# Exploring a minibinder against a GDNF/GAS1 domain

The target is a GDNF/GAS1 domain-containing protein from Euarchontoglires.

Target sequence: SASSAGGNRCVAAAEACTADAQCRQLRTEYVARCLVGAAPGDCVRSRCRRALRRFFARGPAALTHPLLFCSCADPACAERRRQTFVPACAFASPGRAPPSCLAPLERCERSPLCRPRLLAFQAACAPAPGSGNSCPQDRGRLCLHAYARLVGTAVTPNYVDNASARVAPWCDCGASGNRHEECEAFRGLFIRNSCL

Starting minibinder: GEKRKKAIKLLRKAIKDNPGISPEVKSMLEMLIENLKNKPGFLENNEEGEKQLMQQLEDIADEFPEEAEFLKKVIKEARKIVQ

Backbone model:
């Protein structure tokens, strides 16, 4: 089996989950709904998101949360990490512009499920006043938990590239018009967040 | 519109007839009522609005399994309204 030797912690986290029957069952479901498919646009986004919510809500946190922000030592692991959540639904083919971030934000604000989770994420992942750009250790743990609860919502974050661990919803602010500042403030919760 | 009024009536009756539902689920249903009140055309000739309402109800049912039987009944009646 692929081992955790070296820095391939995303592979190690997947293997640890697979060794546990409950985690394996939940992971198999989200993989089937979110990762299996030959063509772009093959995923049913709502079913993928539901499977992801179930994985993080019902799986043991010690086995599910290590898949978030895991490290990789080789390109195959890094590509797997990039595709961990909603890859067919979250990343358009090259040449397609991402939607405005205002769209998923507005959908989240109208959702009884998503809106409280986004507010909790903002609260848990805000830099402490006077701490500069650092994230206190206990804030980092609370932020990770709040982040995990966003996975499977309208604002599901995912890795933005295969070179870094940066995360954001698949959206930008190029088509925001006079609401550009509002769009960038939302995007900044992820891109300019020292606790992520 | 007729669909919007029926959906609001359904959700209000569901809350009234089931006082034992959790405060969290009650609050979520009340939020849906308020969203419907604030967007008069949301369910009228608007397939996206209909899909959003049904998805929101299904998401609540998935997150609160102890309320799933109650929410399945609400979803069944809501589906009749949006068809």
């Amino acid at each position: 089996s692929a081992s955790s030797a070296g820095g391939n912690r995303c592979v190690a986290a997947a293997e640890a989950c697979t060794a546990d029957a409950q985690c394996r069952q939940l992971r198999t479901e989200y993989v089937a709904r979110c990762l299996v498919g030959a063509a772009p646009g093959d995923c049913v986004r709502s079913r993928c998101r539901r499977a992801l919510r179930r994985f993080f809500a019902r799986g043991p946190a010690a086995l599910t949360h290590p898949l978030l922000f895991c490290s990789c030592a080789d390109p195959a692991c890094a590509e797997r990490r990039r595709q961990t959540f909603v890859p067919a639904c979250a990343f358009a083919s090259p040449g397609r512009a991402p939607p405005s971030c205002l769209a998923p934000l507005e959908r989240c604000e109208r959702s009884p499920l998503c809106r409280p989770r986004l507010l909790a994420f903002q609260a848990a992942c805000a830099p402490a006043p006077g701490s500069g750009n650092s994230c206190p250790q206990d804030r980092g743990r609370l932020c990770l938990h709040a982040y995990a609860r966003l996975v499977g919502t309208a604002v599901t974050p995912n890795y933005v590239d295969n070179a870094s661990a940066r995360v954001a919803p698949w959206c930008d602010c190029g088509a925001s018009g006079n609401r550009h500042e509002e769009c960038e403030a939302f995007r900044g919760l992820f891109i300019r967040n020292s606790c992520l | 519109g007729e669909k919007r009024k029926k959906a609001i009536k359904l959700l209000r009756k569901a809350i009234k007839d089931n006082p034992g539902i959790s405060p969290e689920v009650k609050s979520m249903l009340e939020m849906l009522i308020e969203n419907l009140k604030n967007k008069p055309g949301f369910l009228e000739n608007n397939e996206e609005g209909e899909k959003q309402l049904m998805q929101q109800l299904e998401d609540i049912a998935d997150e609160f399994p102890e309320e799933a039987e109650f929410l399945k009944k609400v979803i069944k009646e809501a589906r009749k309204i949006v068809q």

All structures and binding effects described here are predicted by computation, and none has been measured.

## Around the target's P112 loop

What does M28Y do to a helix 2 methionine that rests against the target's P112? It is predicted to destabilize the complex severely. No reliable pose emerges, so the cause is uncertain, but a rigid ring may not fit where a flexible chain does.

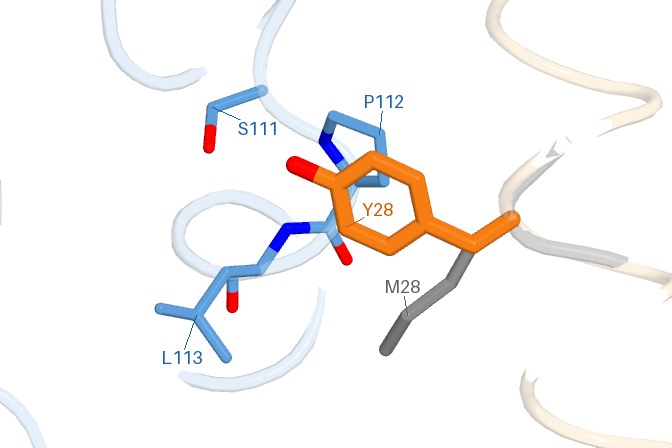
M28Y is overlaid on the earlier pose near target S111, P112 and L113, with the old side chain gray, the new one orange and the target blue. Each close-up shows one of several predicted models, with close polar atoms joined by dashes; the text goes by what most predictions agree on, which may be fewer bonds.

How do M28L, D59W and D62W fare together? Binder M28 touches target P112. On helix 3, D59 contacts target L113 and forms a salt bridge with R53, while D62 pairs with R54 and R58. The candidate is far inferior by the score and has no dependable placement. Trading acids for bulky rings beside arginines is a plausible cause, though M28L may contribute.

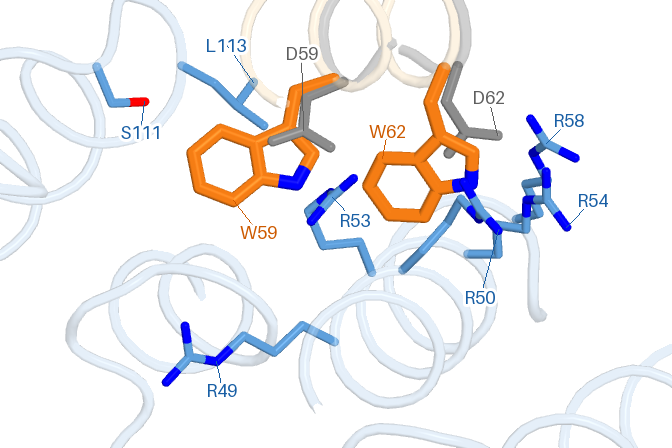
D62W and D59W are overlaid on the earlier pose among target R50, R53, R54 and R58.

What about E48H, Q56N and E58R? Of these binder positions, only Q56 makes steady contact, against target P112. The trio is expected to reduce affinity. N56 still reaches the proline and the other two remain unengaged, but binder M31 loses target R110 and S111. Removing negative charge near an arginine-rich surface may hurt, although no mutation is isolated.

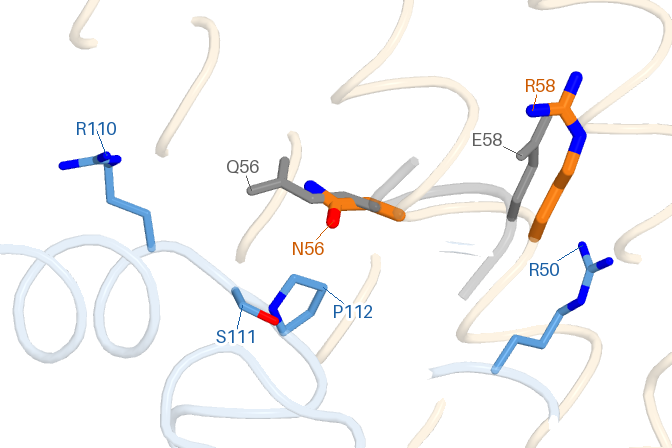
Q56N and E58R appear with target R50, R110, S111 and P112.

What happens when L32V shortens another binder side chain lying against target P112? The change is predicted to be deleterious. V32 keeps that contact, yet M31 again slips off target R110 and S111, and binder D62 rearranges among the arginines. Leucine's extra reach may help seat the loop.

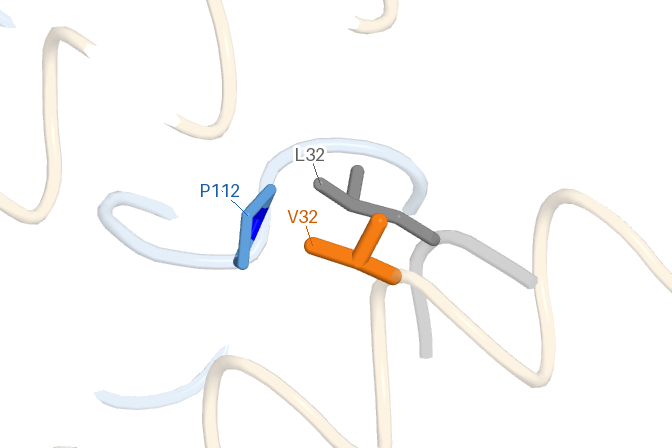
L32V is shown beside target P112.

Where does pairing M31H with D59W lead? Binder M31 spans target R110, S111, P112 and R115, and D59 bridges to R53. A large loss of affinity is predicted, with no trustworthy pose. Either the more polar histidine or the missing acid could be responsible.

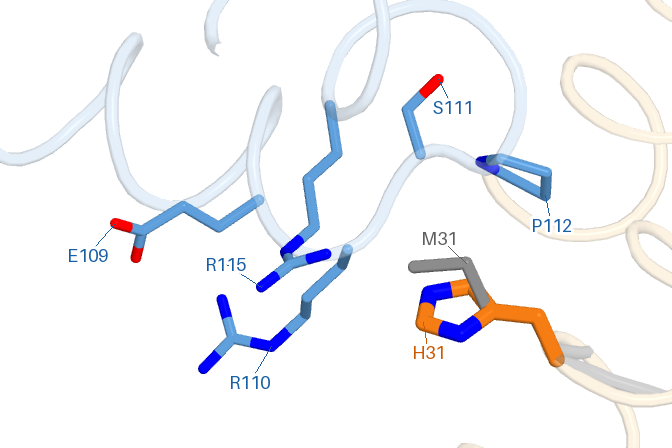
M31H is overlaid on the earlier pose beside target R110, S111, P112 and R115.

## Helix 3 and the arginines

What follows from E58M and E63A? Binder E58 has no steady partner, whereas E63 forms salt bridges with target R53 and R117 and leans on L113. This pair is predicted to destabilize the complex greatly, and its docking is unresolved. E63A is the likelier culprit, since alanine cannot replace those charge pairs.

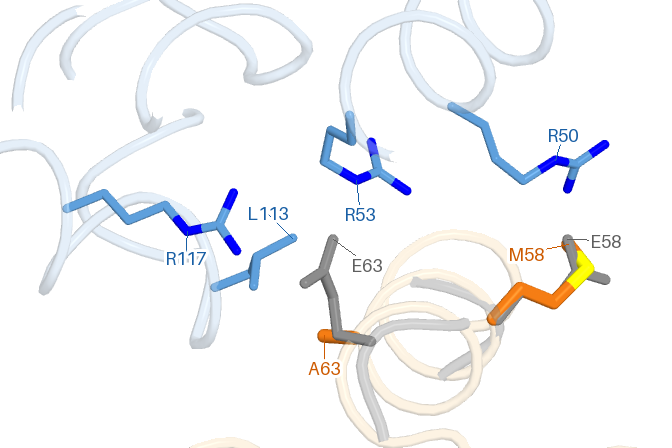
E63A and E58M are overlaid on the earlier pose with target R50, R53, L113 and R117.

What does Q52W bring to a binder position that only grazes target R107? It is predicted to be beneficial. W52 lies against target R110, while M31 gives up R110 and S111. The broad indole probably offers the arginine a better surface than glutamine does. This candidate becomes the current lead.

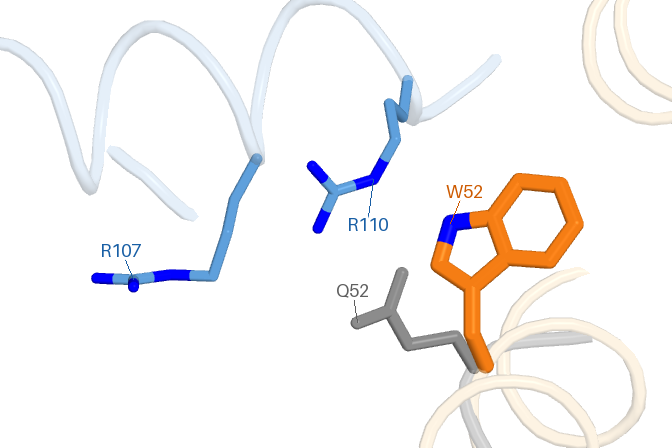
Q52W is shown with target R107 and R110.

How does the current lead respond to M28W, K39Q and W52Y? Its M28 touches target P112 and L113, K39 sits near the like-charged R110, and W52 rests on that arginine. The result is far inferior by the score, without a credible pose. Another ring at 28 echoes M28Y, but the three effects cannot be separated.

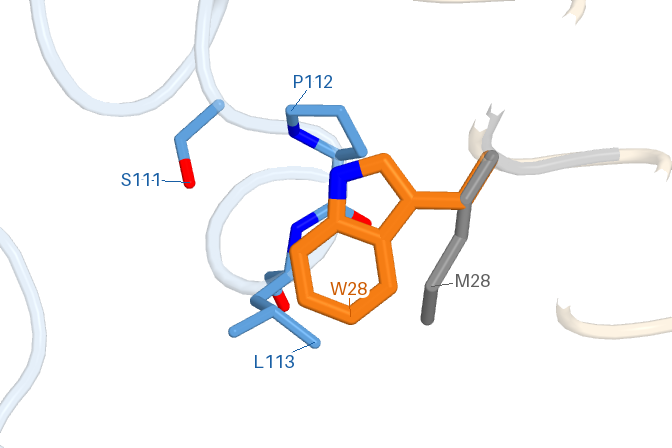
M28W is overlaid on the earlier pose near target S111, P112 and L113.

What does E63L do at the binder glutamate that bridges target R53 and R117 and touches L113? Affinity is expected to fall sharply, and no convincing arrangement is found. Leucine could in principle pack against L113, so this single mutation suggests that charge is what matters at 63.

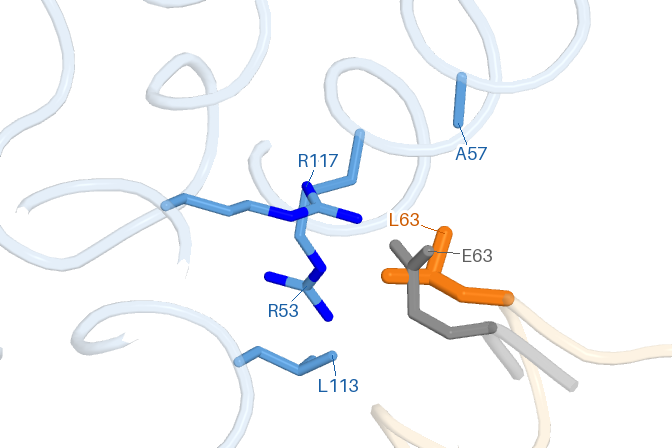
E63L appears with target R53, A57, L113 and R117.

## Where helix 2 meets the loop

What comes of M31F with Q55E? Binder M31 now touches target P112 and R115, and Q55 brushes S46. The pair is predicted to stabilize the complex. F31 covers target R110 and S111 as well as P112 and R115, while E55 has no steady partner. The ring's wider coverage is an attractive explanation, though added negative charge may also help. Both mutations join Q52W in the current lead.

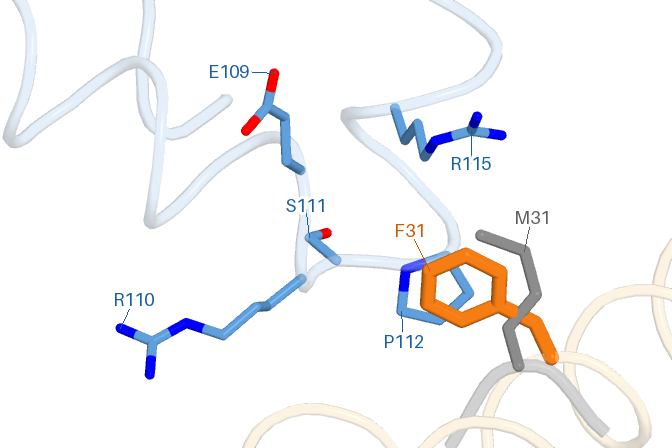
M31F is shown against target R110, S111, P112 and R115.

And F31L with L32E? Binder F31 spreads across target R110, S111, P112 and R115, with L32 also on P112. This combination is predicted to be strongly deleterious. L31 retains only P112, E32 scarcely reaches it, and W52 loses its hydrogen bond to the target's R110 backbone. Less nonpolar cover and a charge beside the proline probably both cost something.

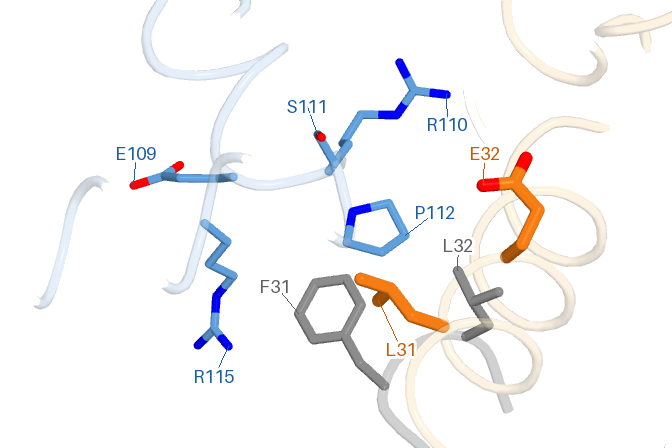
F31L and L32E appear near target R110, S111, P112 and R115.

What does F31I alone do to the binder's contact with that same stretch? It is expected to reduce affinity. I31 holds only target P112. Binder E34 gains a salt bridge to R115 and N35 a hydrogen bond to R110, apparently without compensating. With nothing else mutated, this suggests that the ring's shape matters beyond simple hydrophobicity.

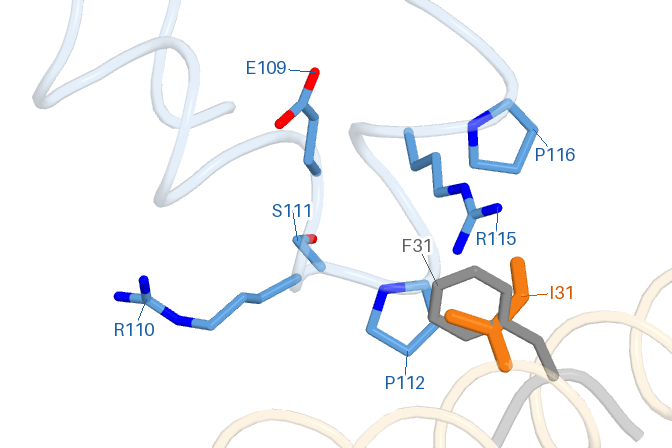
F31I is shown with target R110, S111, P112, R115 and P116.

How do F31M and E55H compare, replacing the binder's loop-covering ring and an acid with no steady partner? They are inferior by the score. M31 contacts target P112 and P116, H55 only skims R50, and binder E58 loses its salt bridge to R50. That fits a preference for phenylalanine, though the lost charge may share the blame.

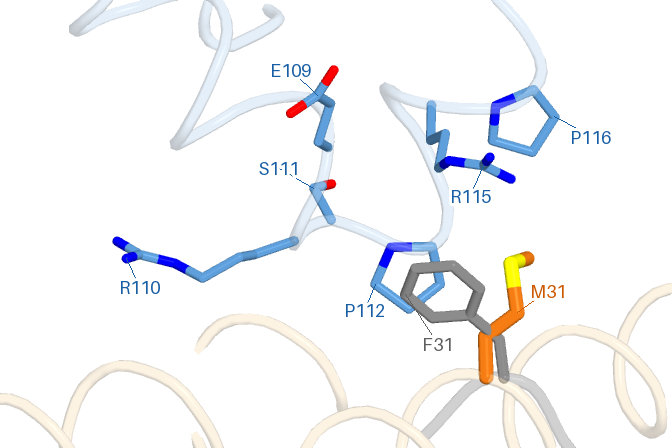
F31M appears beside target R110, S111, P112, R115 and P116.

## Helix 3 between the loop and the arginines

What is the effect of Q56R, where the binder's glutamine hydrogen-bonds to target S111 and packs against S111 and P112? It is predicted to destabilize the complex substantially. R56 keeps the packing but not the hydrogen bond, and binder E58 and D59 lose their salt bridges to target R50, though D62 gains one. A positive charge probably sits poorly among so many arginines.

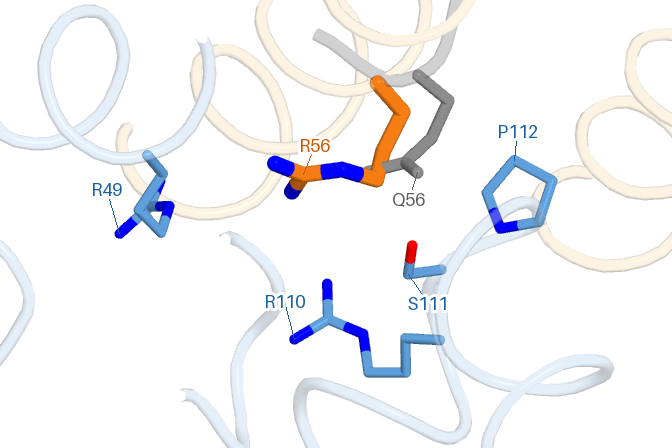
Q56R is shown with target R49, R110, S111 and P112.

What do N46D, W52E and A61M do together? Binder N46 and A61 have no steady target contacts, while W52 packs against target R110 and hydrogen-bonds to its backbone. The set is expected to enhance affinity. None of the new side chains makes steady contact, but the binder shifts: E24 now touches target L113 and forms a salt bridge with R117, while F31 leaves R110 and S111 and M28 leaves L113. Extra negative charge may favor this pose, but direct contacts do not reveal which mutation helps. All three pass into the current lead.

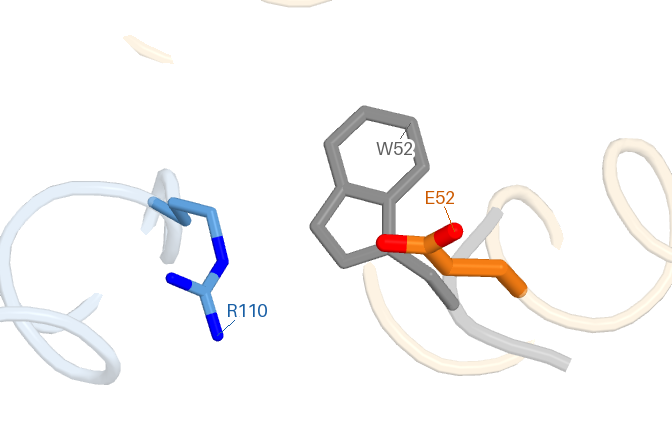
W52E is shown near target R110.

How does this pose take F31V, Q56F and D59E? Binder F31 and Q56 both touch target P112, and D59 pairs with R50 and R53. The candidate is predicted to be highly deleterious. The binder shifts again, and although V31 keeps P112 and F56 spreads over R110 to P112, E59 forms no salt bridge and E24 loses L113 and R117. The lost charge pairs may outweigh the new packing.

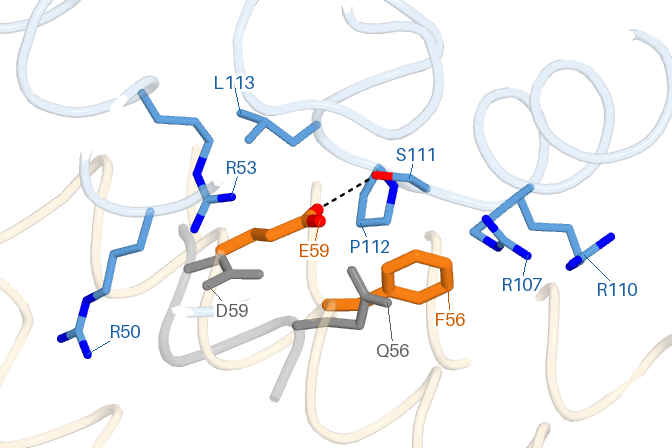
D59E and Q56F appear with target R50, R53, R110, S111, P112 and L113.

What if Q56F comes with D62A instead? Binder Q56 touches target P112, while D62 rests on R50, bridges R54 and R58, and hydrogen-bonds to R58 through its backbone. The pair is predicted to be neutral, and the current lead stays. A62 keeps only the backbone bond, F56 contacts target S111 and P112, and binder E52 gains a salt bridge to R110. Gains may offset losses, or both positions may be fairly tolerant.

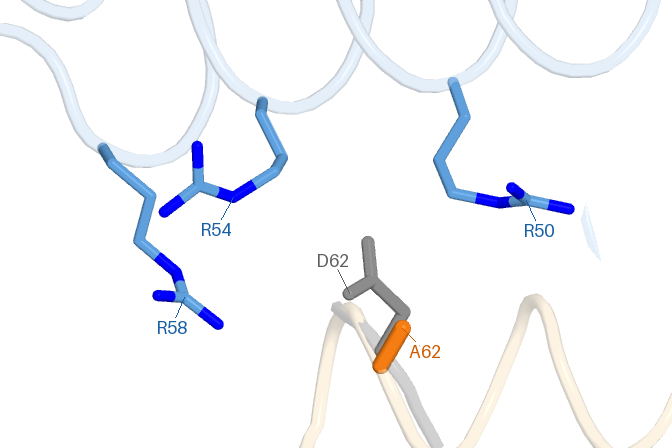
D62A is shown with target R50, R54 and R58.

What results from S27D and D62E? Binder S27 hydrogen-bonds to the target's P112 backbone and touches P112 and P116, while D62 bridges R54 and R58. Affinity is expected to drop steeply. D27 gains a salt bridge to target R115 but loses the hydrogen bond. E62 pairs with R50 and R54, and binder E58 loses its hold on R50. Aspartate cannot donate a hydrogen bond as serine does, and the longer acid may displace E58, but neither effect is isolated.

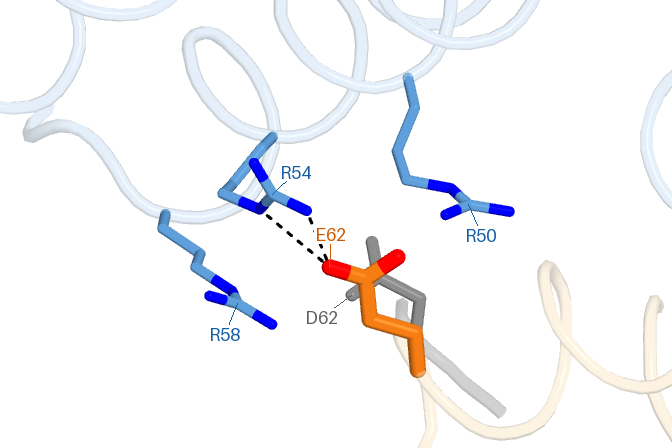
D62E appears with target R50, R54 and R58.

## What this target asks of a binder

The best design overall carries M31F, N46D, Q52E, Q55E and A61M. It is far superior to the start by the score, with a confidently predicted interface.

Final sequence: GEKRKKAIKLLRKAIKDNPGISPEVKSMLEFLIENLKNKPGFLENDEEGEKELMEQLEDIMDEFPEEAEFLKKVIKEARKIVQ

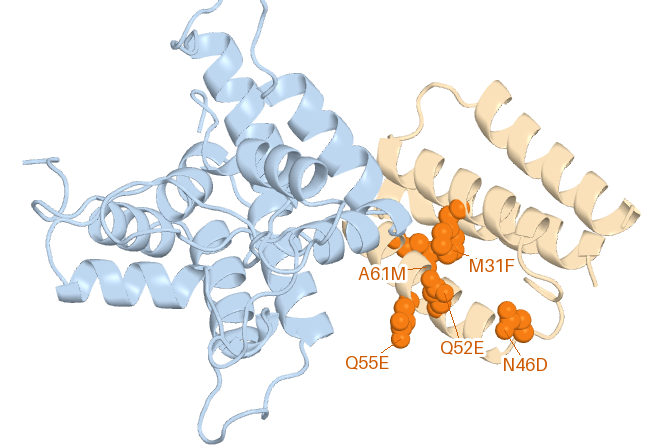
The final complex shows the target in pale blue, the binder in pale orange and side chains that differ from the start as orange spheres.

The predictions favor a snug, uncharged surround for the target's P112 loop. Binder S27, M28, F31 and Q56 meet the proline, with S27 also bonding to its backbone, and I60 touches L113. Methionine is favored over tyrosine at 28 and phenylalanine over isoleucine at 31. Leucine outperforms valine at 32, although that comparison precedes the shift in pose.

Around the loop, the predictions favor acids facing the target's arginines. Binder E24 pairs with R117 and R149, E58 with R50, D59 with R50 and R53, D62 with R54 and R58, and E63 with R53 and R117. The evidence is clearest for E63, whereas D62 can become alanine alongside Q56F with little predicted change. Position 52 accommodates either tryptophan or, in the final combination, glutamate.

The changes to avoid, by these predictions, are large rings at 28, smaller side chains at 31, positive charge at 56 and loss of the acid at 63. Acidity alone is no guarantee either: candidates that put an acid at 27 or 32, or lengthen the one at 59 or 62, all score poorly, though each carries other mutations too.